Mutating an antibody against an Enterobacteriaceae prophage protein

A glutamate sat on a helix of the target, a prophage protein from Enterobacteriaceae, placing a negative charge beside a stretch of leucine, alanine and phenylalanine. The binder facing it was an antibody Fv with heavy and light variable domains.

Target sequence: MTLKIFLLLIVKMGGVMRDDRFNSLKQEFPGVPDDAADALSSMPELIRAAFFLLSTREYKSTGLDVLNIAADYAEYVAEARYRRKFPEDVSHA

Starting design: VH: EVQLVQSGAEVKKPGASVKVSCKASGYTFTSHFMHWVRQAPGQGLEWIGGILPLNNVPFYRRKFQGRVTMTADTSTSTVYMELSSLRSEDTAVYYCARFNFYGSNAFDYWGQGTLVTVSS VL: DVQVTQSPSSLSASVGDRVTITCRSSQSILSSDGKSYLSWYLHKPGKAPQLLIYEASNRASGVPDRFSGSGSGTDFTLTISSLQPEDFATYYCQQLYKGEITFGQGTKVEIK

Modelled complex:
């Protein structure tokens, strides 16, 4: 799956997330850019770093952690982008 | 435009700890691993370990496991390396270096170095 | 563990000389993608190391074309085609293979 297709899937999945999940993700990434362009440019580095770590016994669990956090980061940014683009669709009371 | 600026020189006694900082600018801090490499007097370069600032995930070379702690502060774009139970052989210049897994698979930018001297 | 050994440990040369430094790994570092992740760095006292060559043969941005790298698997070479005054330094190779990062012991290039 190319990074471009991956980002498109993430953007299309925005807007189905509950507020409690989004707030949890927001708390996991303090001071981290929530812009889709920054997130997309970061994904090749995170994925290749995960492959580096997964290729050894000593760092395999760390490599899995990097993959999980990359997925959470993409999910966070997709939802943040959706909420900025369609603010009327977000829960209001 | 990528810059890595490290904290100043330190003098420590054996058994103490030292914490060196590395402030990054000019790139997406959170998504690139920051590594630490040292050079003892008259010796070559020695890799210590690295950290992913995005989630504060470190990995350490076996030699340093248990003595080194790396942390990142995303609000200040700063990585820290703390080395404990210092010995005279820990006297070295400590460099932070950005590793670029996408593209070069190499240390493409380095800090200016921090001299740590361990003496009685 | 993969170990990398540089040769020679030091050499003396004059401006304009062709300089060749070798790096040998204890086992092949050829990756499944057909690349060898072997890098070369220049290091002067009091300065940060500088990346010269990555993936065995690619020059880093801003590196003069007098620097070239070659090799694959176990044997790698850094060549300086015409040594300049700013090239007197210590050179390090560095391998990346299956999650391990190891530097060679260094080669000091001194003025004759």
């Amino acid at each position: 799956m190319t990074l471009k297709i991956f980002l498109l899937l993430i953007v299309k999945m925005g807007g189905v997330m509950r507020d409690d999940r989004f707030n949890s993700l927001k708390q996991e990434f303090p001071g981290v850019p929530d812009d889709a362009a920054d997130a997309l440019s970061s994904m090749p580095e995170l994925i290749r770093a995960a492959f580096f770590l997964l290729s050894t016994r000593e760092y395999k669990s760390t490599g899995l952690d990097v993959l999980n956090i990359a997925a959470d980061y993409a999910e966070y940014v997709a939802e943040a982008r959706y909420r900025r683009k369609f603010p009327e669709d977000v829960s209001h009371a | 435009e990528v810059q890595l600026v490290q904290s100043g020189a330190e003098v420590k006694k054996p058994g103490a700890s030292v914490k060196v900082s590395c402030k990054a600018s000019g790139y997406t801090f959170t998504s690139h691993f920051m590594h630490w490499v040292r050079q003892a007097p008259g010796q070559g370069l020695e890799w210590i370990g690295g950290i992913l600032p995005l989630n504060n995930v470190p990995f350490y070379r076996r030699k340093f496991q248990g003595r080194v702690t790396m942390t990142a502060d995303t609000s200040t774009s700063t990585v820290y390396m703390e080395l404990s139970s210092l010995r005279s052989e820990d006297t070295a210049v400590y460099y932070c270096a950005r590793f670029n897994f996408y593209g070069s698979n190499a240390f493409d930018y380095w800090g200016q170095g921090t001299l740590v001297t361990v003496s009685s | 563990d993969v170990q990398v050994t540089q040769s020679p440990s030091s050499l003396s040369a004059s401006v304009g000389d062709r300089v060749t430094i070798t790096c040998r790994s204890s086992q092949s570092i050829l990756s499944s993608d057909g690349k060898s992740y072997l890098s070369w760095y220049l290091h002067k006292p009091g300065k940060a190391p500088q990346l010269l060559i990555y993936e065995a043969s690619n020059r880093a941005s801003g590196v003069p074309d007098r620097f070239s790298g070659s090799g694959s698997g176990t044997d790698f070479t850094l060549t300086i085609s015409s040594l300049q005054p700013e090239d007197f330094a210590t050179y390090y190779c560095q391998q990346l293979y299956k999650g391990e990062i190891t530097f060679g012991q260094g080669t000091k290039v001194e003025i004759k």

Every structure and binding outcome here came from computation rather than experiment. Binder residues are labelled heavy or light, and numbering is sequential along each chain.

Round 1 put asparagine in place of heavy Phe101, and the binder was predicted to underperform the starting design by far. In CDR-H3, the phenylalanine had rested against target Glu45, Arg48, Ala49 and Phe52, its backbone hydrogen-bonding to Glu45. The variant could not be placed reliably, but a small polar amide probably could not cover that surface. The starting design remained the running best.

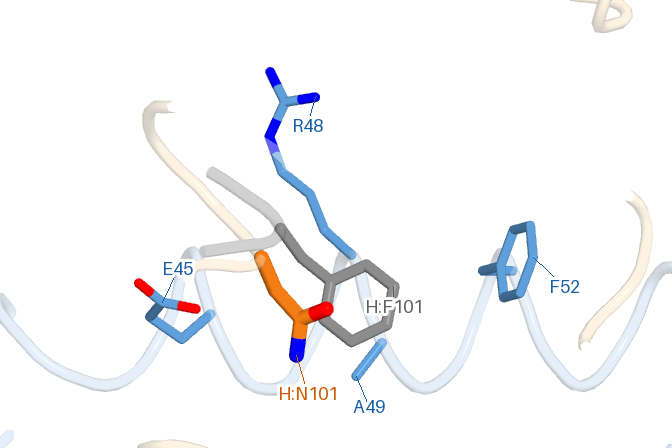
Asparagine (orange) in place of heavy Phe101 (gray), with target Glu45, Arg48, Ala49 and Phe52 (blue). In every panel, a dashed line is a polar contact in that particular model; the text goes by what most predictions agree on, which may be fewer bonds.

In round 2, the binder carrying lysine in place of heavy His32 was computed to bind favorably compared with the running best. Both CDR-H1 side chains touched target Glu45, but lysine added a salt bridge. Its dependable positive charge probably suited the glutamate better than a mostly neutral histidine. The mutation was kept.

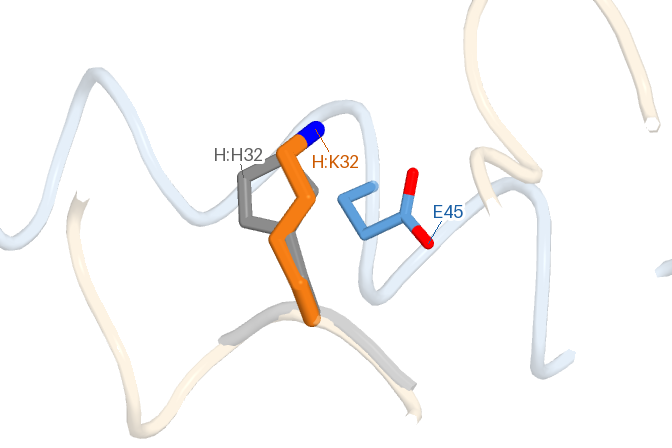
Lysine in place of heavy His32, with target Glu45.

Round 3 assessed leucine in place of heavy Phe33 with histidine in place of heavy Leu52; the variant was predicted to bind far less strongly. The phenylalanine had touched target Ala49, and the original leucine target Leu46 and Val66. No trustworthy pose emerged. Disturbing these nonpolar contacts was a plausible cause, though neither mutation could be blamed alone, and both were dropped.

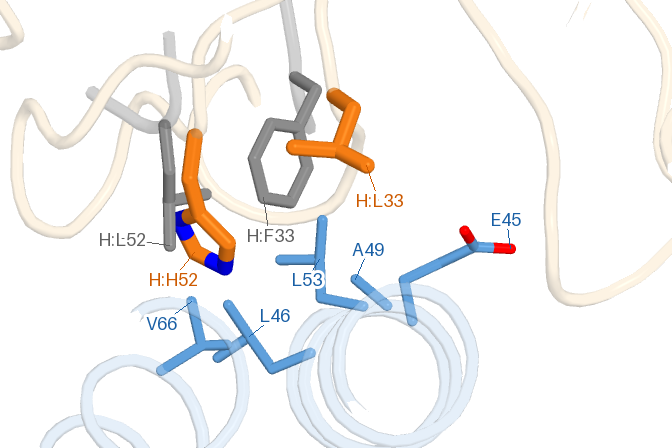
Leucine in place of heavy Phe33 and histidine in place of heavy Leu52, with target Leu46, Ala49 and Val66.

With leucine in place of heavy Phe101 and serine in place of light Lys98 in round 4, predicted affinity turned out far lower. The lysine had only grazed target Phe52 and Thr56, so losing the well-packed ring seemed the likelier cause. With paired mutations and no dependable structure, that stayed an inference. Neither was kept.

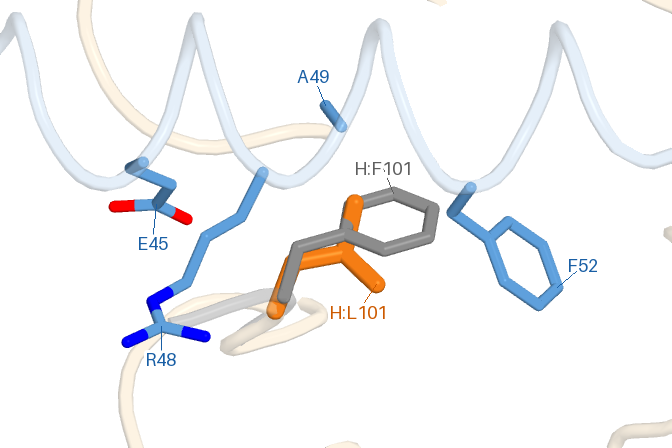
Leucine in place of heavy Phe101, with target Glu45, Arg48, Ala49 and Phe52.

Round 5 put isoleucine in place of heavy Thr28, and the binder roughly matched the running best in prediction. Threonine had skimmed target Asp38 and Ser42, whereas isoleucine leaned on Asp38. A hydrocarbon against a carboxylate probably offered little, and threonine stayed.

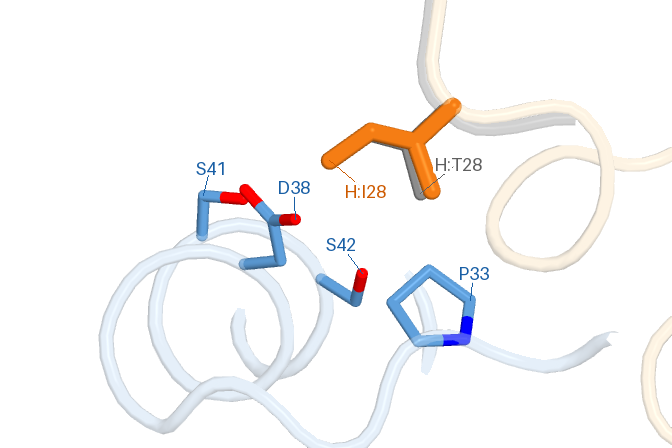
Isoleucine in place of heavy Thr28, with target Asp38 and Ser42.

In round 6, the binder carrying alanine in place of heavy Tyr102 was computed to bind more favorably than the running best. Tyrosine had lain against target Pro44, Glu45 and Arg48. Alanine kept the Pro44 and Glu45 contacts, including a backbone hydrogen bond to Glu45, and traded packing against Arg48 for a backbone hydrogen bond. Heavy Phe33 gained packing and a backbone hydrogen bond with target Glu45, while heavy Ser31 lost its bond to target Ser42. The smaller side chain may have let the backbone settle against the helix, and it was carried forward.

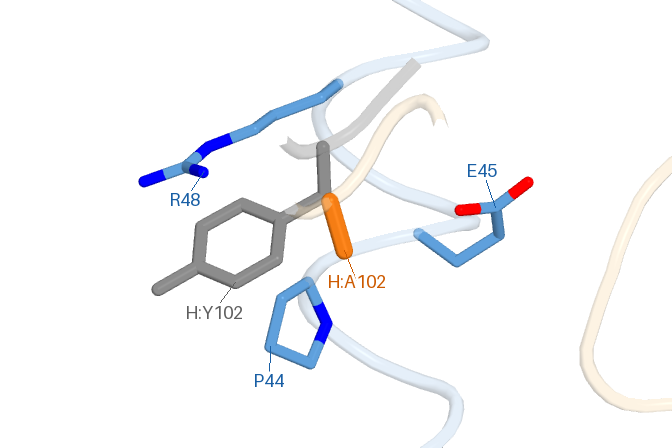
Alanine in place of heavy Tyr102, with target Pro44, Glu45 and Arg48.

Round 7 assessed leucine in place of heavy Phe33 alone; the variant was predicted to bind less strongly. Leucine still reached target Ala49 but lost the packing and backbone hydrogen bond with Glu45. Elsewhere, heavy Ser31 met target Ser42 and heavy Val57 left target Ile69. The flat ring apparently fitted better than a branched chain, and it stayed.

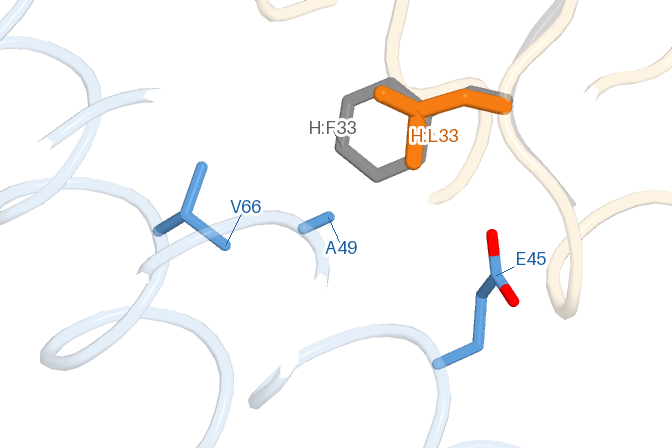
Leucine in place of heavy Phe33, with target Glu45, Ala49 and Val66.

With lysine in place of heavy Thr28 and valine in place of heavy Phe101 in round 8, computed affinity came out far lower, with no reliable pose. The threonine had by then been touching target Pro33. Its replacement may have mattered, but the result echoed rounds 1 and 4, suggesting that valine was too short to do the ring's work. Both mutations were discarded.

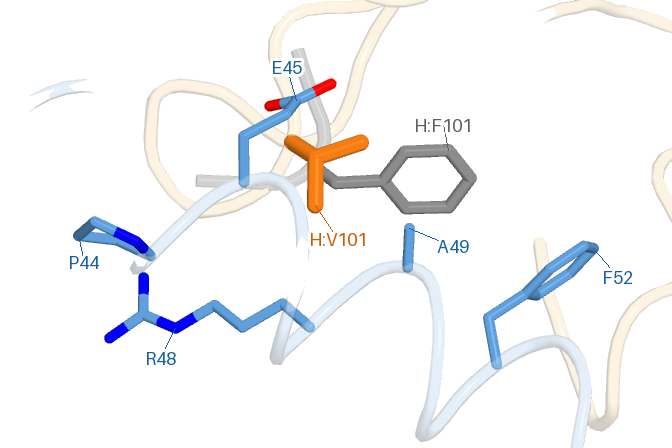
Valine in place of heavy Phe101, laid onto the earlier design's pose, with target Glu45, Arg48, Ala49 and Phe52.

Round 9 put glycine in place of light Leu96 and proline in place of light Lys98, and the binder was predicted to outperform the running best. Glycine largely gave up leucine's contact with target Phe52, while proline reached that ring and kept lysine's contact with target Ser55. The backbone hydrogen bonds gained in round 6 disappeared, as did the contact of heavy Val57 with target Ile69, so contacts alone did not explain the gain. Flexible glycine or rigid proline may have reshaped CDR-L3. Both were kept.

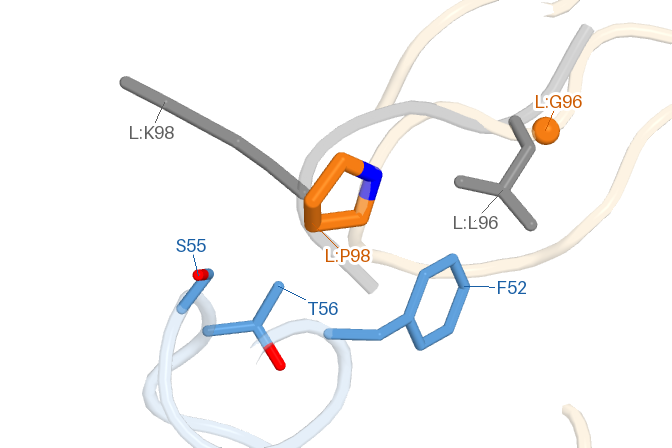
Glycine in place of light Leu96 and proline in place of light Lys98, with target Phe52, Ser55 and Thr56.

In round 10, the binder carrying tryptophan in place of heavy Leu54 was computed to bind far less favorably. Both CDR-H2 side chains nestled among target Phe29, Val32, Leu46, Ile69 and Tyr73, but heavy Thr74 lost its hydrogen bond to the backbone of target Pro30. Leucine probably already filled this hydrophobic pocket, so the bulky indole may have displaced its surroundings. Leucine stayed.

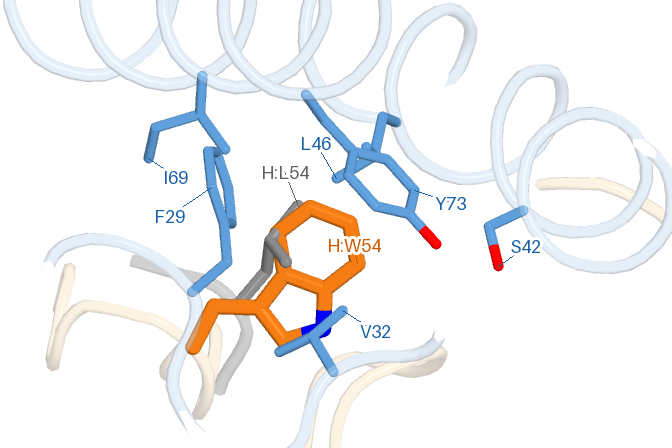
Tryptophan in place of heavy Leu54, with target Phe29, Val32, Leu46, Ile69 and Tyr73.

Round 11 assessed phenylalanine in place of heavy Leu52; the variant was predicted to bind less strongly. The ring kept the contact with target Leu46 but lost Val66. Since both side chains are nonpolar, shape probably made the difference, and leucine was retained.

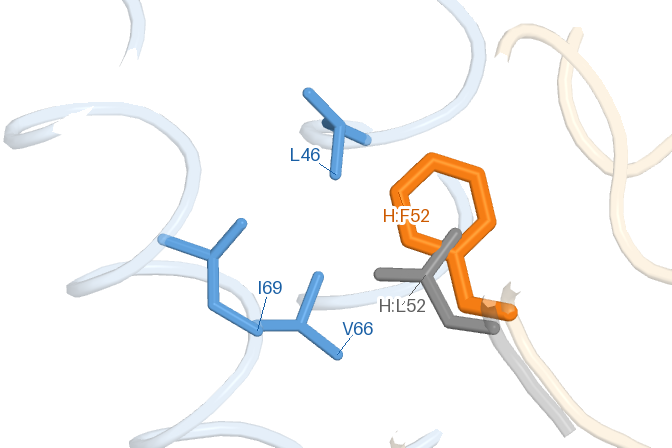
Phenylalanine in place of heavy Leu52, with target Leu46, Val66 and Ile69.

With asparagine in place of heavy Phe99 in round 12, predicted affinity turned out far lower, and the binder could not be positioned with confidence. The phenylalanine had merely brushed target Glu45, so direct contacts did not explain the loss. It may have supported CDR-H3 from within the antibody, and it stayed.

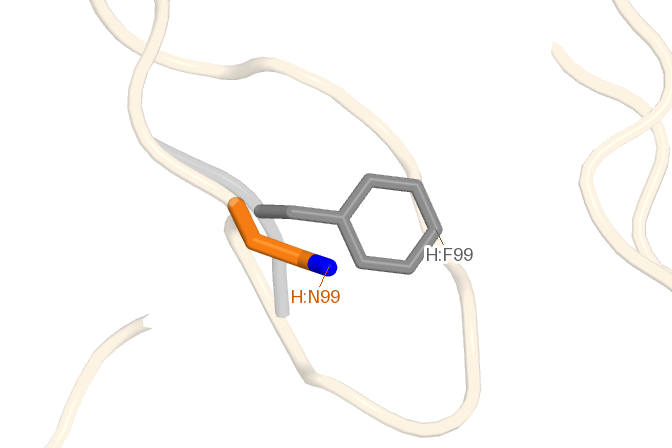
Asparagine in place of heavy Phe99, with no target residue close enough to draw.

Round 13 put lysine back in place of light Pro98, and the binder was predicted to roughly match the running best. Proline had pressed against target Phe52 and Ser55, whereas lysine only skimmed them and Thr56, and light Ile101 picked up contact with target Phe52. This reversal pointed to light Gly96 as the likelier source of the gain in round 9. Proline remained.

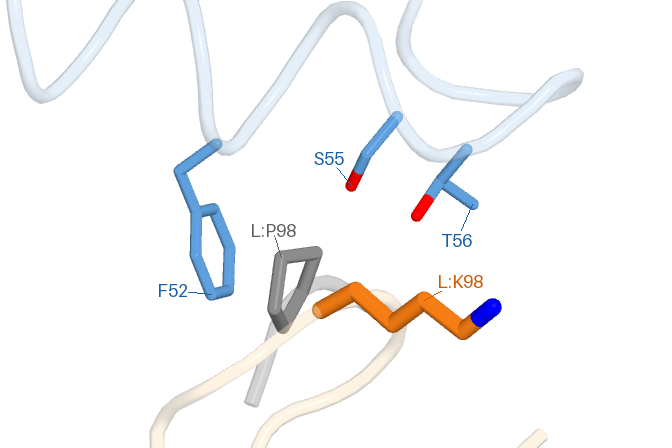
Lysine in place of light Pro98, with target Phe52, Ser55 and Thr56.

In round 14, the binder carrying valine in place of heavy Asn55 was computed to bind unfavorably compared with the running best. Valine kept the contact with target Ile69 and added Phe29, and the light chain gained contacts with target Phe51 and Phe52. However, heavy Leu52 left target Val66 and heavy Leu54 left target Ile69, suggesting a shift in CDR-H2. The mutation was dropped.

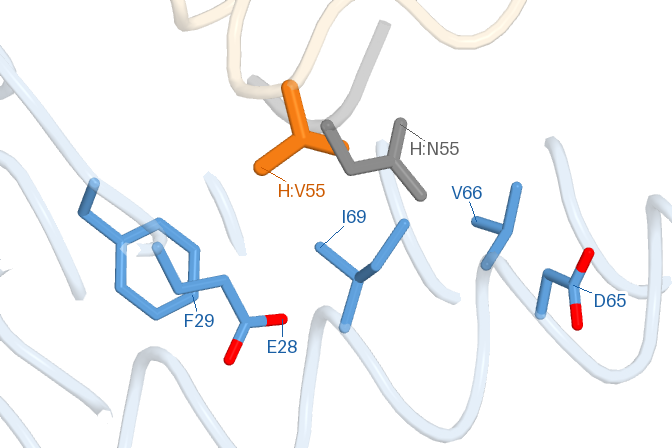
Valine in place of heavy Asn55, with target Phe29, Val66 and Ile69.

With leucine in place of heavy Asn55 in round 15, modelled affinity was again lower. Leucine touched target Glu28 and Phe29 as well as Ile69, and the same light-chain contacts appeared, though light Pro98 left target Ser55. Heavy Leu52 and Leu54 held their contacts, so their displacement could not explain both results. Asparagine, which is polar and adopts turn conformations readily, may have suited the loop better. It stayed.

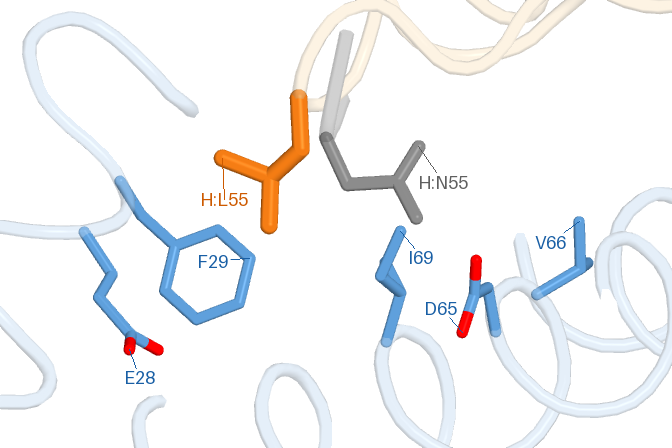
Leucine in place of heavy Asn55, with target Glu28, Phe29 and Ile69.

Round 16 put alanine in place of light Pro98, and predicted binding about matched the running best. Alanine made only glancing contact with target Phe52, Ser55 and Thr56, again suggesting that proline's closer packing contributed little. The running best was unchanged.

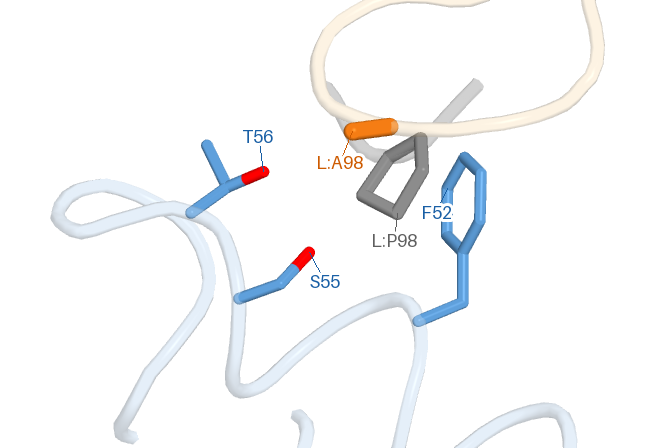
Alanine in place of light Pro98, with target Phe52, Ser55 and Thr56.

The overall best was the round 9 design, carrying heavy Lys32, heavy Ala102, light Gly96 and light Pro98. It was predicted to bind far better than the start, with moderate confidence in its modelled interface.

Final design: VH: EVQLVQSGAEVKKPGASVKVSCKASGYTFTSKFMHWVRQAPGQGLEWIGGILPLNNVPFYRRKFQGRVTMTADTSTSTVYMELSSLRSEDTAVYYCARFNFAGSNAFDYWGQGTLVTVSS VL: DVQVTQSPSSLSASVGDRVTITCRSSQSILSSDGKSYLSWYLHKPGKAPQLLIYEASNRASGVPDRFSGSGSGTDFTLTISSLQPEDFATYYCQQGYPGEITFGQGTKVEIK

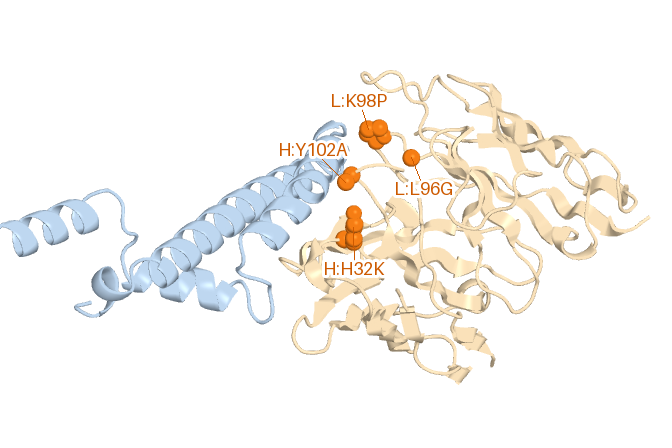
The final complex, with the target pale blue, the binder pale orange and side chains that differ from the start as orange spheres.

Around target Glu45 and its helix, the predictions favored a positive charge at heavy 32, phenylalanines at heavy 33, 99 and 101, and a small side chain at heavy 102. Against the hydrophobic patch around target Leu46, they favored leucines at heavy 52 and 54, with asparagine at heavy 55. Near target Phe52, glycine appeared preferable at light 96, while light 98 tolerated proline, lysine or alanine. They argued against replacing those phenylalanines with smaller side chains, enlarging the leucines into aromatic rings, or making heavy 55 hydrophobic, even when that added contacts.